# Fitting a helical minibinder to a Glycomyces YbaB/EbfC protein

A helical surface that mixes hydrophobic side chains with charged ones poses a chemical problem: a binder must cover the first kind without leaving the second buried and unpaired. The target here, a YbaB/EbfC family nucleoid-associated protein from Glycomyces, presented such a surface to a two-helix minibinder of 69 residues.

Target sequence: MTTPDPAALRQTLGRVLDPAAARERLEERKAKFERMAEQTQQMAEQMKQLSVILTDPNGIVTVAVDSTGGLSAIELSARIQRMHPEFVSRTIMETIAEAKLRIVEQTQEVIAATVGADSETGKAVAASLRERLAADMEDRPQ

Starting binder sequence: MSFLEEFRRAYREMFREQIEEAERMEEEMVEAMRSGGGSPEDIRQFIRLLEEERYFMRRYLARGLAAFR

A model of the two together, with the target as the first chain:
Amino acid sequence: MTTPDPAALRQTLGRVLDPAAARERLEERKAKFERMAEQTQQMAEQMKQLSVILTDPNGIVTVAVDSTGGLSAIELSARIQRMHPEFVSRTIMETIAEAKLRIVEQTQEVIAATVGADSETGKAVAASLRERLAADMEDRPQ
Amino acid sequence: MSFLEEFRRAYREMFREQIEEAERMEEEMVEAMRSGGGSPEDIRQFIRLLEEERYFMRRYLARGLAAFR
Repeated sequence: MTTPDPAALRQTLGRVLDPAAARERLEERKAKFERMAEQTQQMAEQMKQLSVILTDPNGIVTVAVDSTGGLSAIELSARIQRMHPEFVSRTIMETIAEAKLRIVEQTQEVIAATVGADSETGKAVAASLRERLAADMEDRPQ
Repeated sequence: MSFLEEFRRAYREMFREQIEEAERMEEEMVEAMRSGGGSPEDIRQFIRLLEEERYFMRRYLARGLAAFR
């Protein structure tokens, strides 16, 4: 258990009793929070622009996933008319799943480029993303 | 719930934790001033500076939350 030593206490009191030092400390903290807010705004703006458009390897399904993580568009080739419906359904679900993984990857890149992966904001947001990904991996029930 | 809504919640909770940590540190500093013989006037002035800092922290929290809309 650590107790404050006299030198550390004296240093703290000196900072408090010196109005110029106290004001400088306040300005530094204000600048820190202003940068956090600006970087968060950049992150949110870039995330709103994210989308993934993905076509399956056989070229029969194209899906679009937007920043909500949801499906925003789907296009099917006329070729599906000659395919077994169960194959088409499976291809659709697989293509959607892959697109969602790519949107997660893009989100992680935005976090790193804006707030930084090591920042307090970046760590909190990344933890939320991991929880969502884990839930998606467990979710089969409909 | 969208990624933005989930991130807004995570950002709010992270920022609240920072405010709570600052409050704990402030309480320790005020107690150190009283134990160290700080004058009542100096303590009051320090408390006013801490209140101003908290005001700015809350403003920047609100600004950041608005970014996720």

Nothing was measured, and every contact and binding outcome was inferred from predicted structures. At each step, a script mutated the best binder so far, called the baseline.

## Contacts along the two binder helices

Step 1 introduced M29V and F46W, where binder Met29 and Phe46 had both rested against target Val16. The variant was predicted to lose affinity for the target and was discarded. It could not be placed reliably, so no contacts explained the loss.

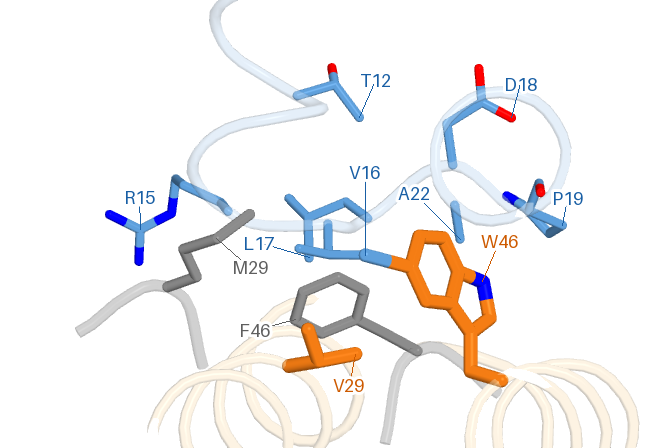
F46W and M29V are shown near target Val16, Leu17 and Ala22, with old side chains in gray, new ones in orange and target residues in blue. Each close-up shows one of several predicted models, with close polar atoms joined by dashes; some don't hold up in repeat predictions, and the text doesn't count them.

Step 2 combined F15I and F46K. Binder Phe15 had lain against target Phe33 and Met36, and binder Phe46 against target Val16. Modelled binding remained comparable, and the baseline was retained. The new Ile15 made no consistent contact and Lys46 only grazed target Val16 and Leu17, suggesting that neither ring was essential.

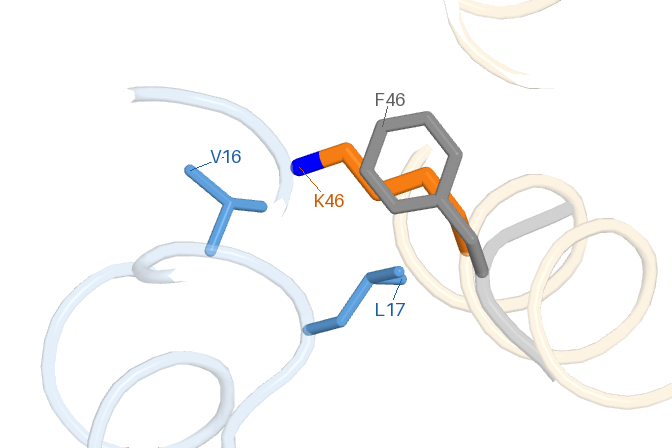
F46K is shown with target Val16 and Leu17.

Step 3 made Y60L and F68T in helix 2. Binder Tyr60 had covered target Phe33 and Glu34, and binder Phe68 had met target Thr40, Met43 and Ala44. With these mutations, the computed interaction persisted at about the same strength, and neither was kept. Binder Leu60 preserved both of the tyrosine's contacts, whereas Thr68 only brushed the target. Binder Phe7 lost contacts while Phe3, Leu4 and Glu6 gained some, which may have compensated.

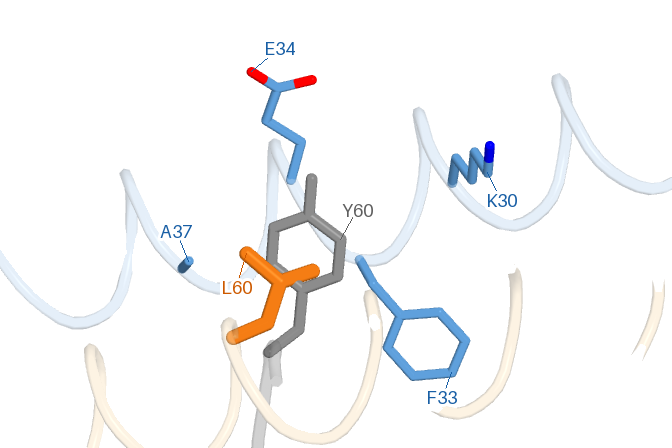
Y60L is shown with target Phe33, Glu34 and Ala37.

## The helix 1 face opposite target Ala124

Step 4 paired F7V with A10V. Binder Phe7 had sat among target Met47, Thr107, Val125, Ser128 and Leu129, and binder Ala10 against target Ala124. The variant was expected to lose affinity and was dropped. No dependable binding mode emerged. Valine lacks the reach of phenylalanine and is bulkier and less suited to helices than alanine, so either mutation could have contributed.

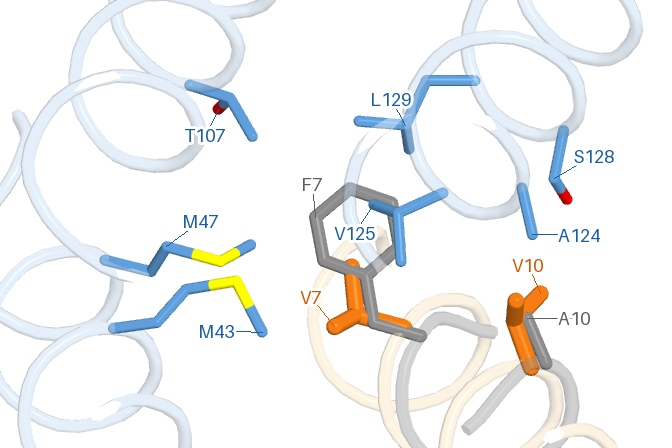
F7V and A10V are shown with target Met47, Thr107, Ala124 and Val125.

Step 5 introduced A10I and E52W, where the binder's alanine had touched target Ala124 and its glutamate target Leu26. Predicted binding deteriorated, leaving the baseline in place. The arrangement of the complex was uncertain, although either larger side chain might have crowded the interface.

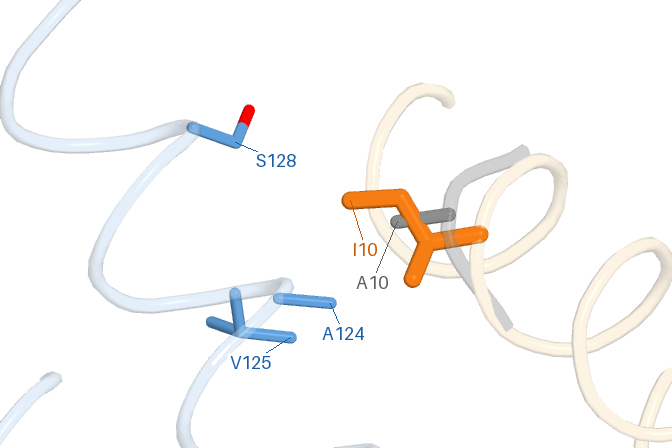
A10I is shown with target Ala124, Val125 and Ser128.

Step 6 repeated A10I, opposite target Ala124, alongside L49Q, at a binder leucine that had only skimmed target Ala22 and Leu26. Once these were introduced, the modelled interaction weakened, and the pair was rejected. Again there was no reliable placement. The recurrence suggested limited room at binder position 10, although A10I was never tested alone.

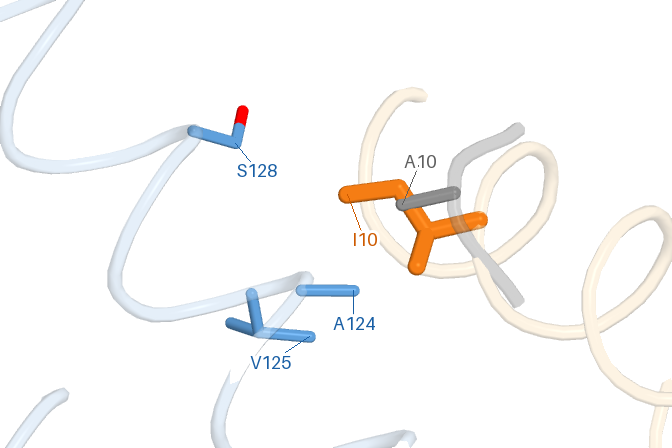
A10I appears beside target Ala124, Val125 and Ser128.

## The target surface from Arg29 to Lys48

Step 7 combined A22L and R63E. Binder Ala22 had lightly touched target Arg29, and binder Arg63 had leaned on target Ala37. The variant was predicted to lose affinity and was set aside. Its position on the target was unresolved, but reversing a charge near target Glu34 and Glu38 could have caused repulsion.

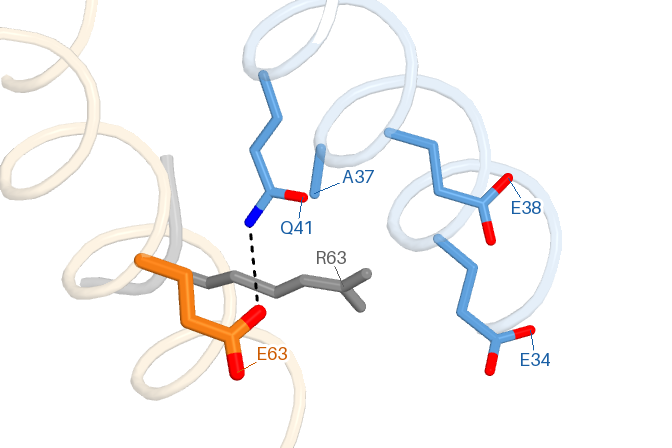
R63E is shown with target Glu34, Ala37 and Glu38.

Step 8 made L4S and A67M. Binder Leu4 had contacted target Met47 and Lys48, and binder Ala67 target Gln41. Computed binding deteriorated, so the baseline stood. No trustworthy complex was obtained. Serine may have given up useful hydrophobic contact, or methionine may have been too long for the alanine's place.

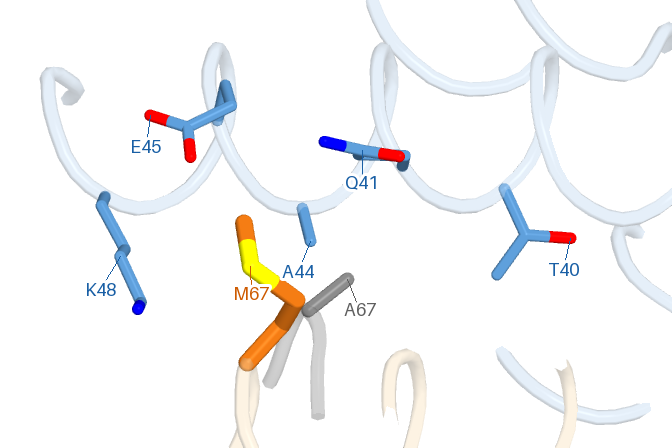
A67M is shown with target Thr40, Gln41 and Ala44.

Step 9 introduced F15T and E52P, replacing a ring against target Phe33 and Met36 and a glutamate against target Leu26. The predicted interaction weakened, and neither mutation was kept. The variant had no well-defined placement. Because binder Phe15 had been replaceable in step 2, a proline disrupting helix 2 was a plausible cause, although the polar threonine could also have contributed.

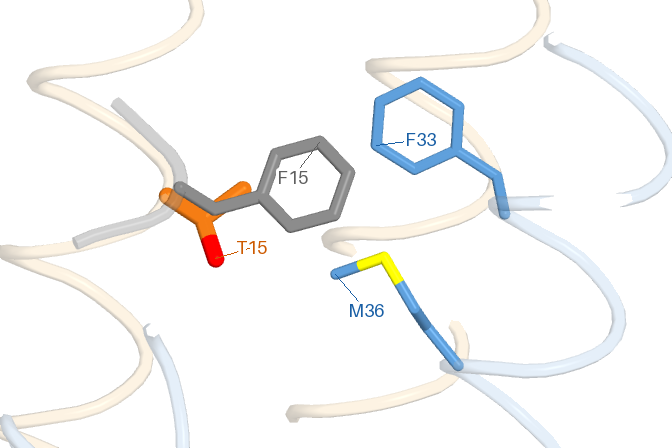
F15T is shown with target Phe33 and Met36.

## The binder's N-terminus and helix 2

Step 10 paired F3E with Q18R. Binder Phe3 had nestled among target Gly69, Ile103, Leu129 and Arg132, and binder Gln18 had touched target Glu120. The variant was expected to lose affinity and was discarded. It could not be positioned with confidence. A carboxylate probably suited the phenylalanine's partly hydrophobic surroundings poorly, despite the nearby arginine, but its effect was not separated from that of Q18R.

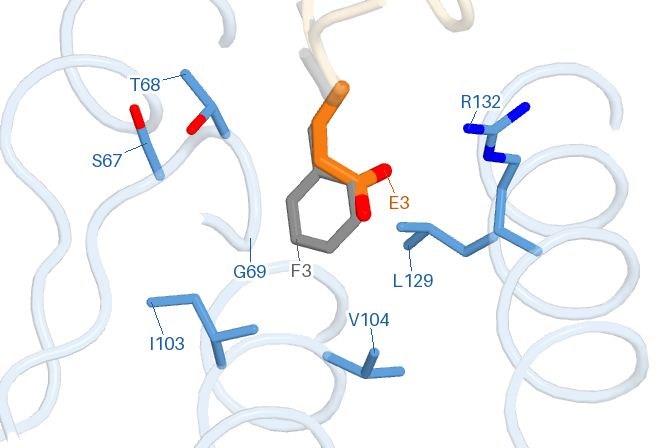
F3E is shown with target Gly69, Ile103, Leu129 and Arg132.

Step 11 combined S2L and F56W. Binder Ser2, in the N-terminal loop, had touched target Thr68, and binder Phe56 had lain along target Lys30. Predicted binding improved, and this variant became the baseline. Both contacts survived, and binder Leu2 formed a main-chain hydrogen bond with the backbone of target Ser67. Binder Ala67 also reached target Thr40, while binder Leu4 left target Met47. Leucine may have settled one loop against the other, and the indole may have offered more surface to the lysine.

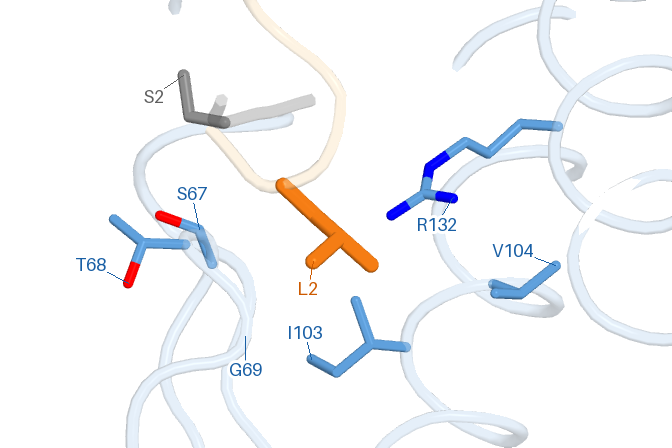
S2L is shown with target Ser67, Thr68 and Gly69.

Step 12 made L2N and Y60W. Binder Leu2 had engaged target Ser67 and Thr68, and binder Tyr60 had covered target Lys30, Phe33, Glu34 and Ala37. With this pair, the modelled interaction weakened, and the baseline was retained. The asparagine still touched target Thr68 but lacked the backbone hydrogen bond, and the tryptophan missed target Lys30. Binder Arg63 and Ala67 lost contact with target Ala37 and Thr40, respectively, suggesting that both the loop and helix 2 sat less snugly.

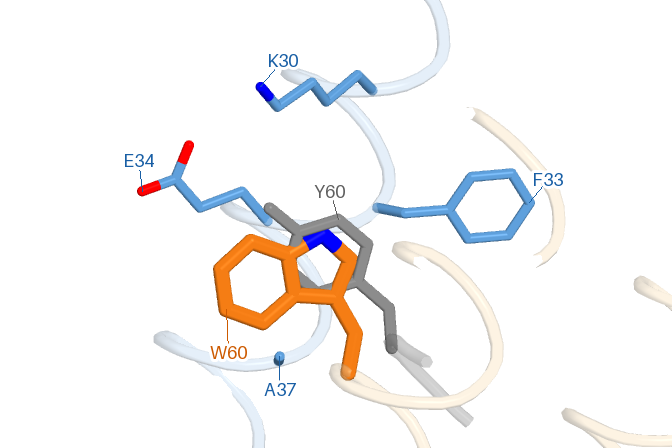
Y60W is shown with target Lys30, Phe33, Glu34 and Ala37.

Step 13 introduced M1N and A10Q. Binder Met1 had rested on target Ala44 and Met47, and binder Ala10 on target Ala124. The variant was predicted to lose a great deal of affinity and was rejected. No reliable complex emerged. Another enlargement at position 10 fitted the crowding explanation, although losing the methionine's hydrophobic contacts could also have mattered.

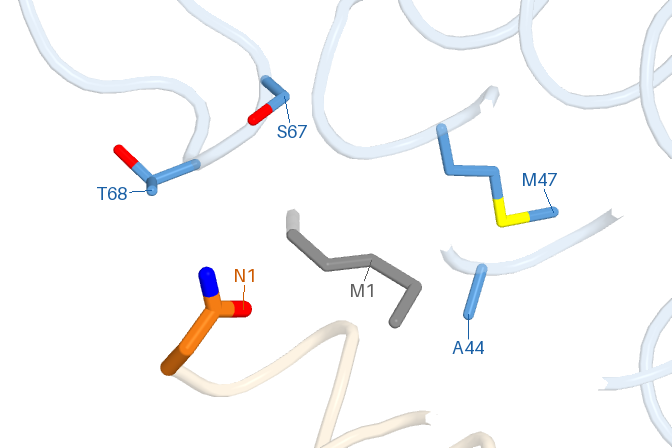
M1N is shown near target Ala44 and Met47, with the variant superimposed on the earlier design's pose.

Step 14 paired M57Y with A67H. Binder Met57 had contacted target Phe33, and binder Ala67 target Thr40 and Gln41. Computed binding deteriorated sharply, and the pair was dropped. The binding geometry was uncertain. As in step 8, a larger residue at position 67 may have held the helices apart, or the rigid tyrosine may have fitted less well than methionine.

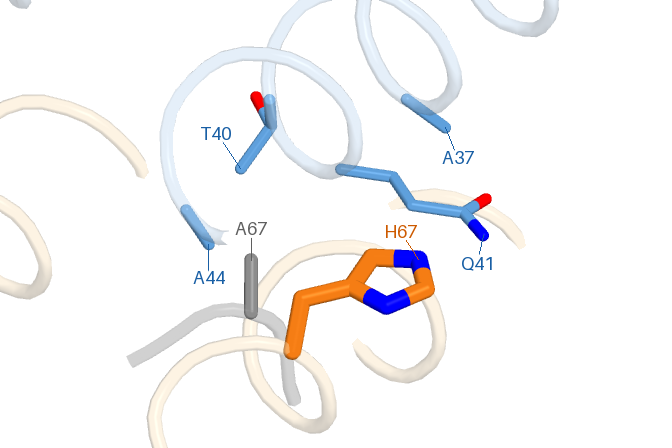
A67H is shown with target Thr40, Gln41 and Ala44.

## The surfaces around target Met47 and Leu26

Step 15 combined L4F and G64A. In this baseline, binder Leu4 had no persistent target contact, and binder Gly64 only grazed target Ala37 and Thr40. Once the mutations were introduced, the predicted interaction strengthened, and both were carried forward. Binder Phe4 lay against target Ala44, Met47 and Lys48, and binder Ala64 against target Thr40. The binder's Leu2 and Phe3 gained contacts, while its Glu53 left target Leu26 and its Arg63 left target Ala37. The ring and the methyl group probably filled spare space, and alanine may also have steadied helix 2.

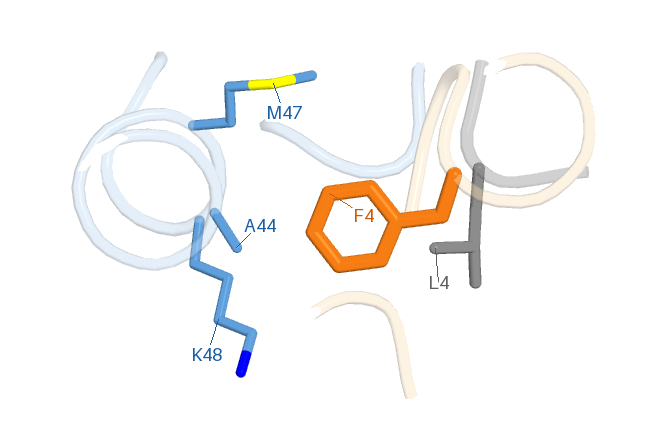
L4F is shown with target Ala44, Met47 and Lys48.

Step 16 made E53D and L61F. Binder Glu53 had formed a salt bridge with target Arg29, while binder Leu61 had no regular partner on the target. Modelled binding improved greatly, making this variant the baseline. Binder Asp53 kept the salt bridge and touched target Leu26, and binder Phe61 reached target Phe33 and Met36. Some contacts with target Leu13, Val16 and Ala22 were lost. Packing a ring against aromatic and sulfur-containing side chains was a plausible source of the gain, but the shorter acid may have shared in it.

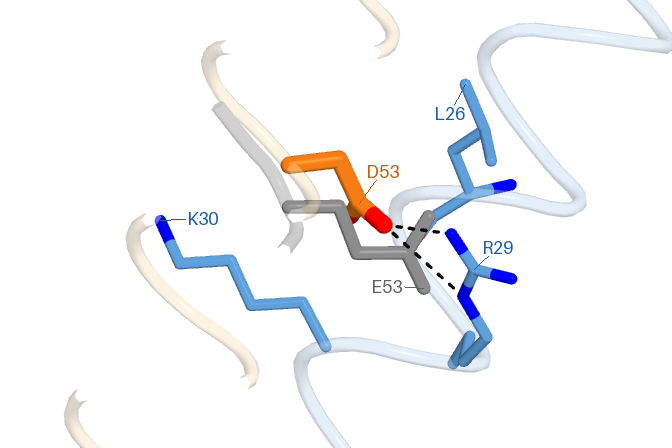
E53D is shown with target Leu26, Arg29 and Lys30, with the previous binder superimposed on the variant's pose.

Step 17 introduced M1V and L49F. Binder Met1 had by then been touching target Lys48 and Ser67, and binder Leu49 target Arg23. The variant was expected to keep roughly the affinity of the baseline and was not adopted. Binder Val1 met target Met47 and Lys48, and binder Phe49 spread over target Val16, Ala22, Arg25 and Leu26. Other contacts came and went, and losses such as that between binder Phe3 and target Met47 may have offset the additions.

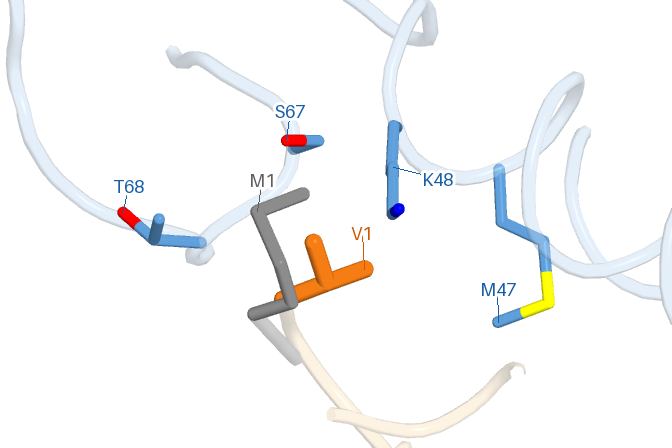
M1V is shown with target Met47, Lys48 and Ser67.

## The interface as a whole

The best design came from step 16. It carried S2L, L4F, E53D, F56W, L61F and G64A, had a confidently modelled interface, and was predicted to bind far better than the starting binder.

Final binder sequence: MLFFEEFRRAYREMFREQIEEAERMEEEMVEAMRSGGGSPEDIRQFIRLLEEDRYWMRRYFARALAAFR

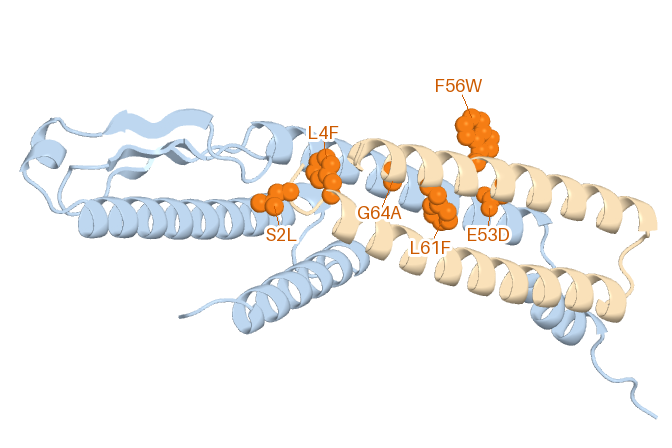
The whole final complex is shown with the target in pale blue, the binder in pale orange and the side chains that differ from the start as orange spheres.

The predictions favored a hydrophobic N-terminus on the binder. Phenylalanines at positions 3, 4 and 7 gathered around target Met47, and leucine at position 2 accompanied a backbone hydrogen bond to target Ser67. On helix 2, they favored tryptophan at 56 against target Lys30, and methionine at 57, tyrosine or leucine at 60 and phenylalanine at 61 around target Phe33. Polar partners completed the interface: binder Glu6 paired with target Arg132, binder Glu26 and Asp53 with target Arg29, and binder Tyr11 and Gln18 hydrogen-bonded to target Thr40 and Glu120, respectively.

Where the helices approached closely, at binder positions 10, 64 and 67, the predictions favored alanine. They disfavored variants with larger residues at 10 or 67, polar residues in place of the hydrophobic ones at 1 to 4, a small side chain at 7, an acid at 63 or a proline within helix 2. Because every mutation was tested with a partner, these preferences for individual positions remained inferences.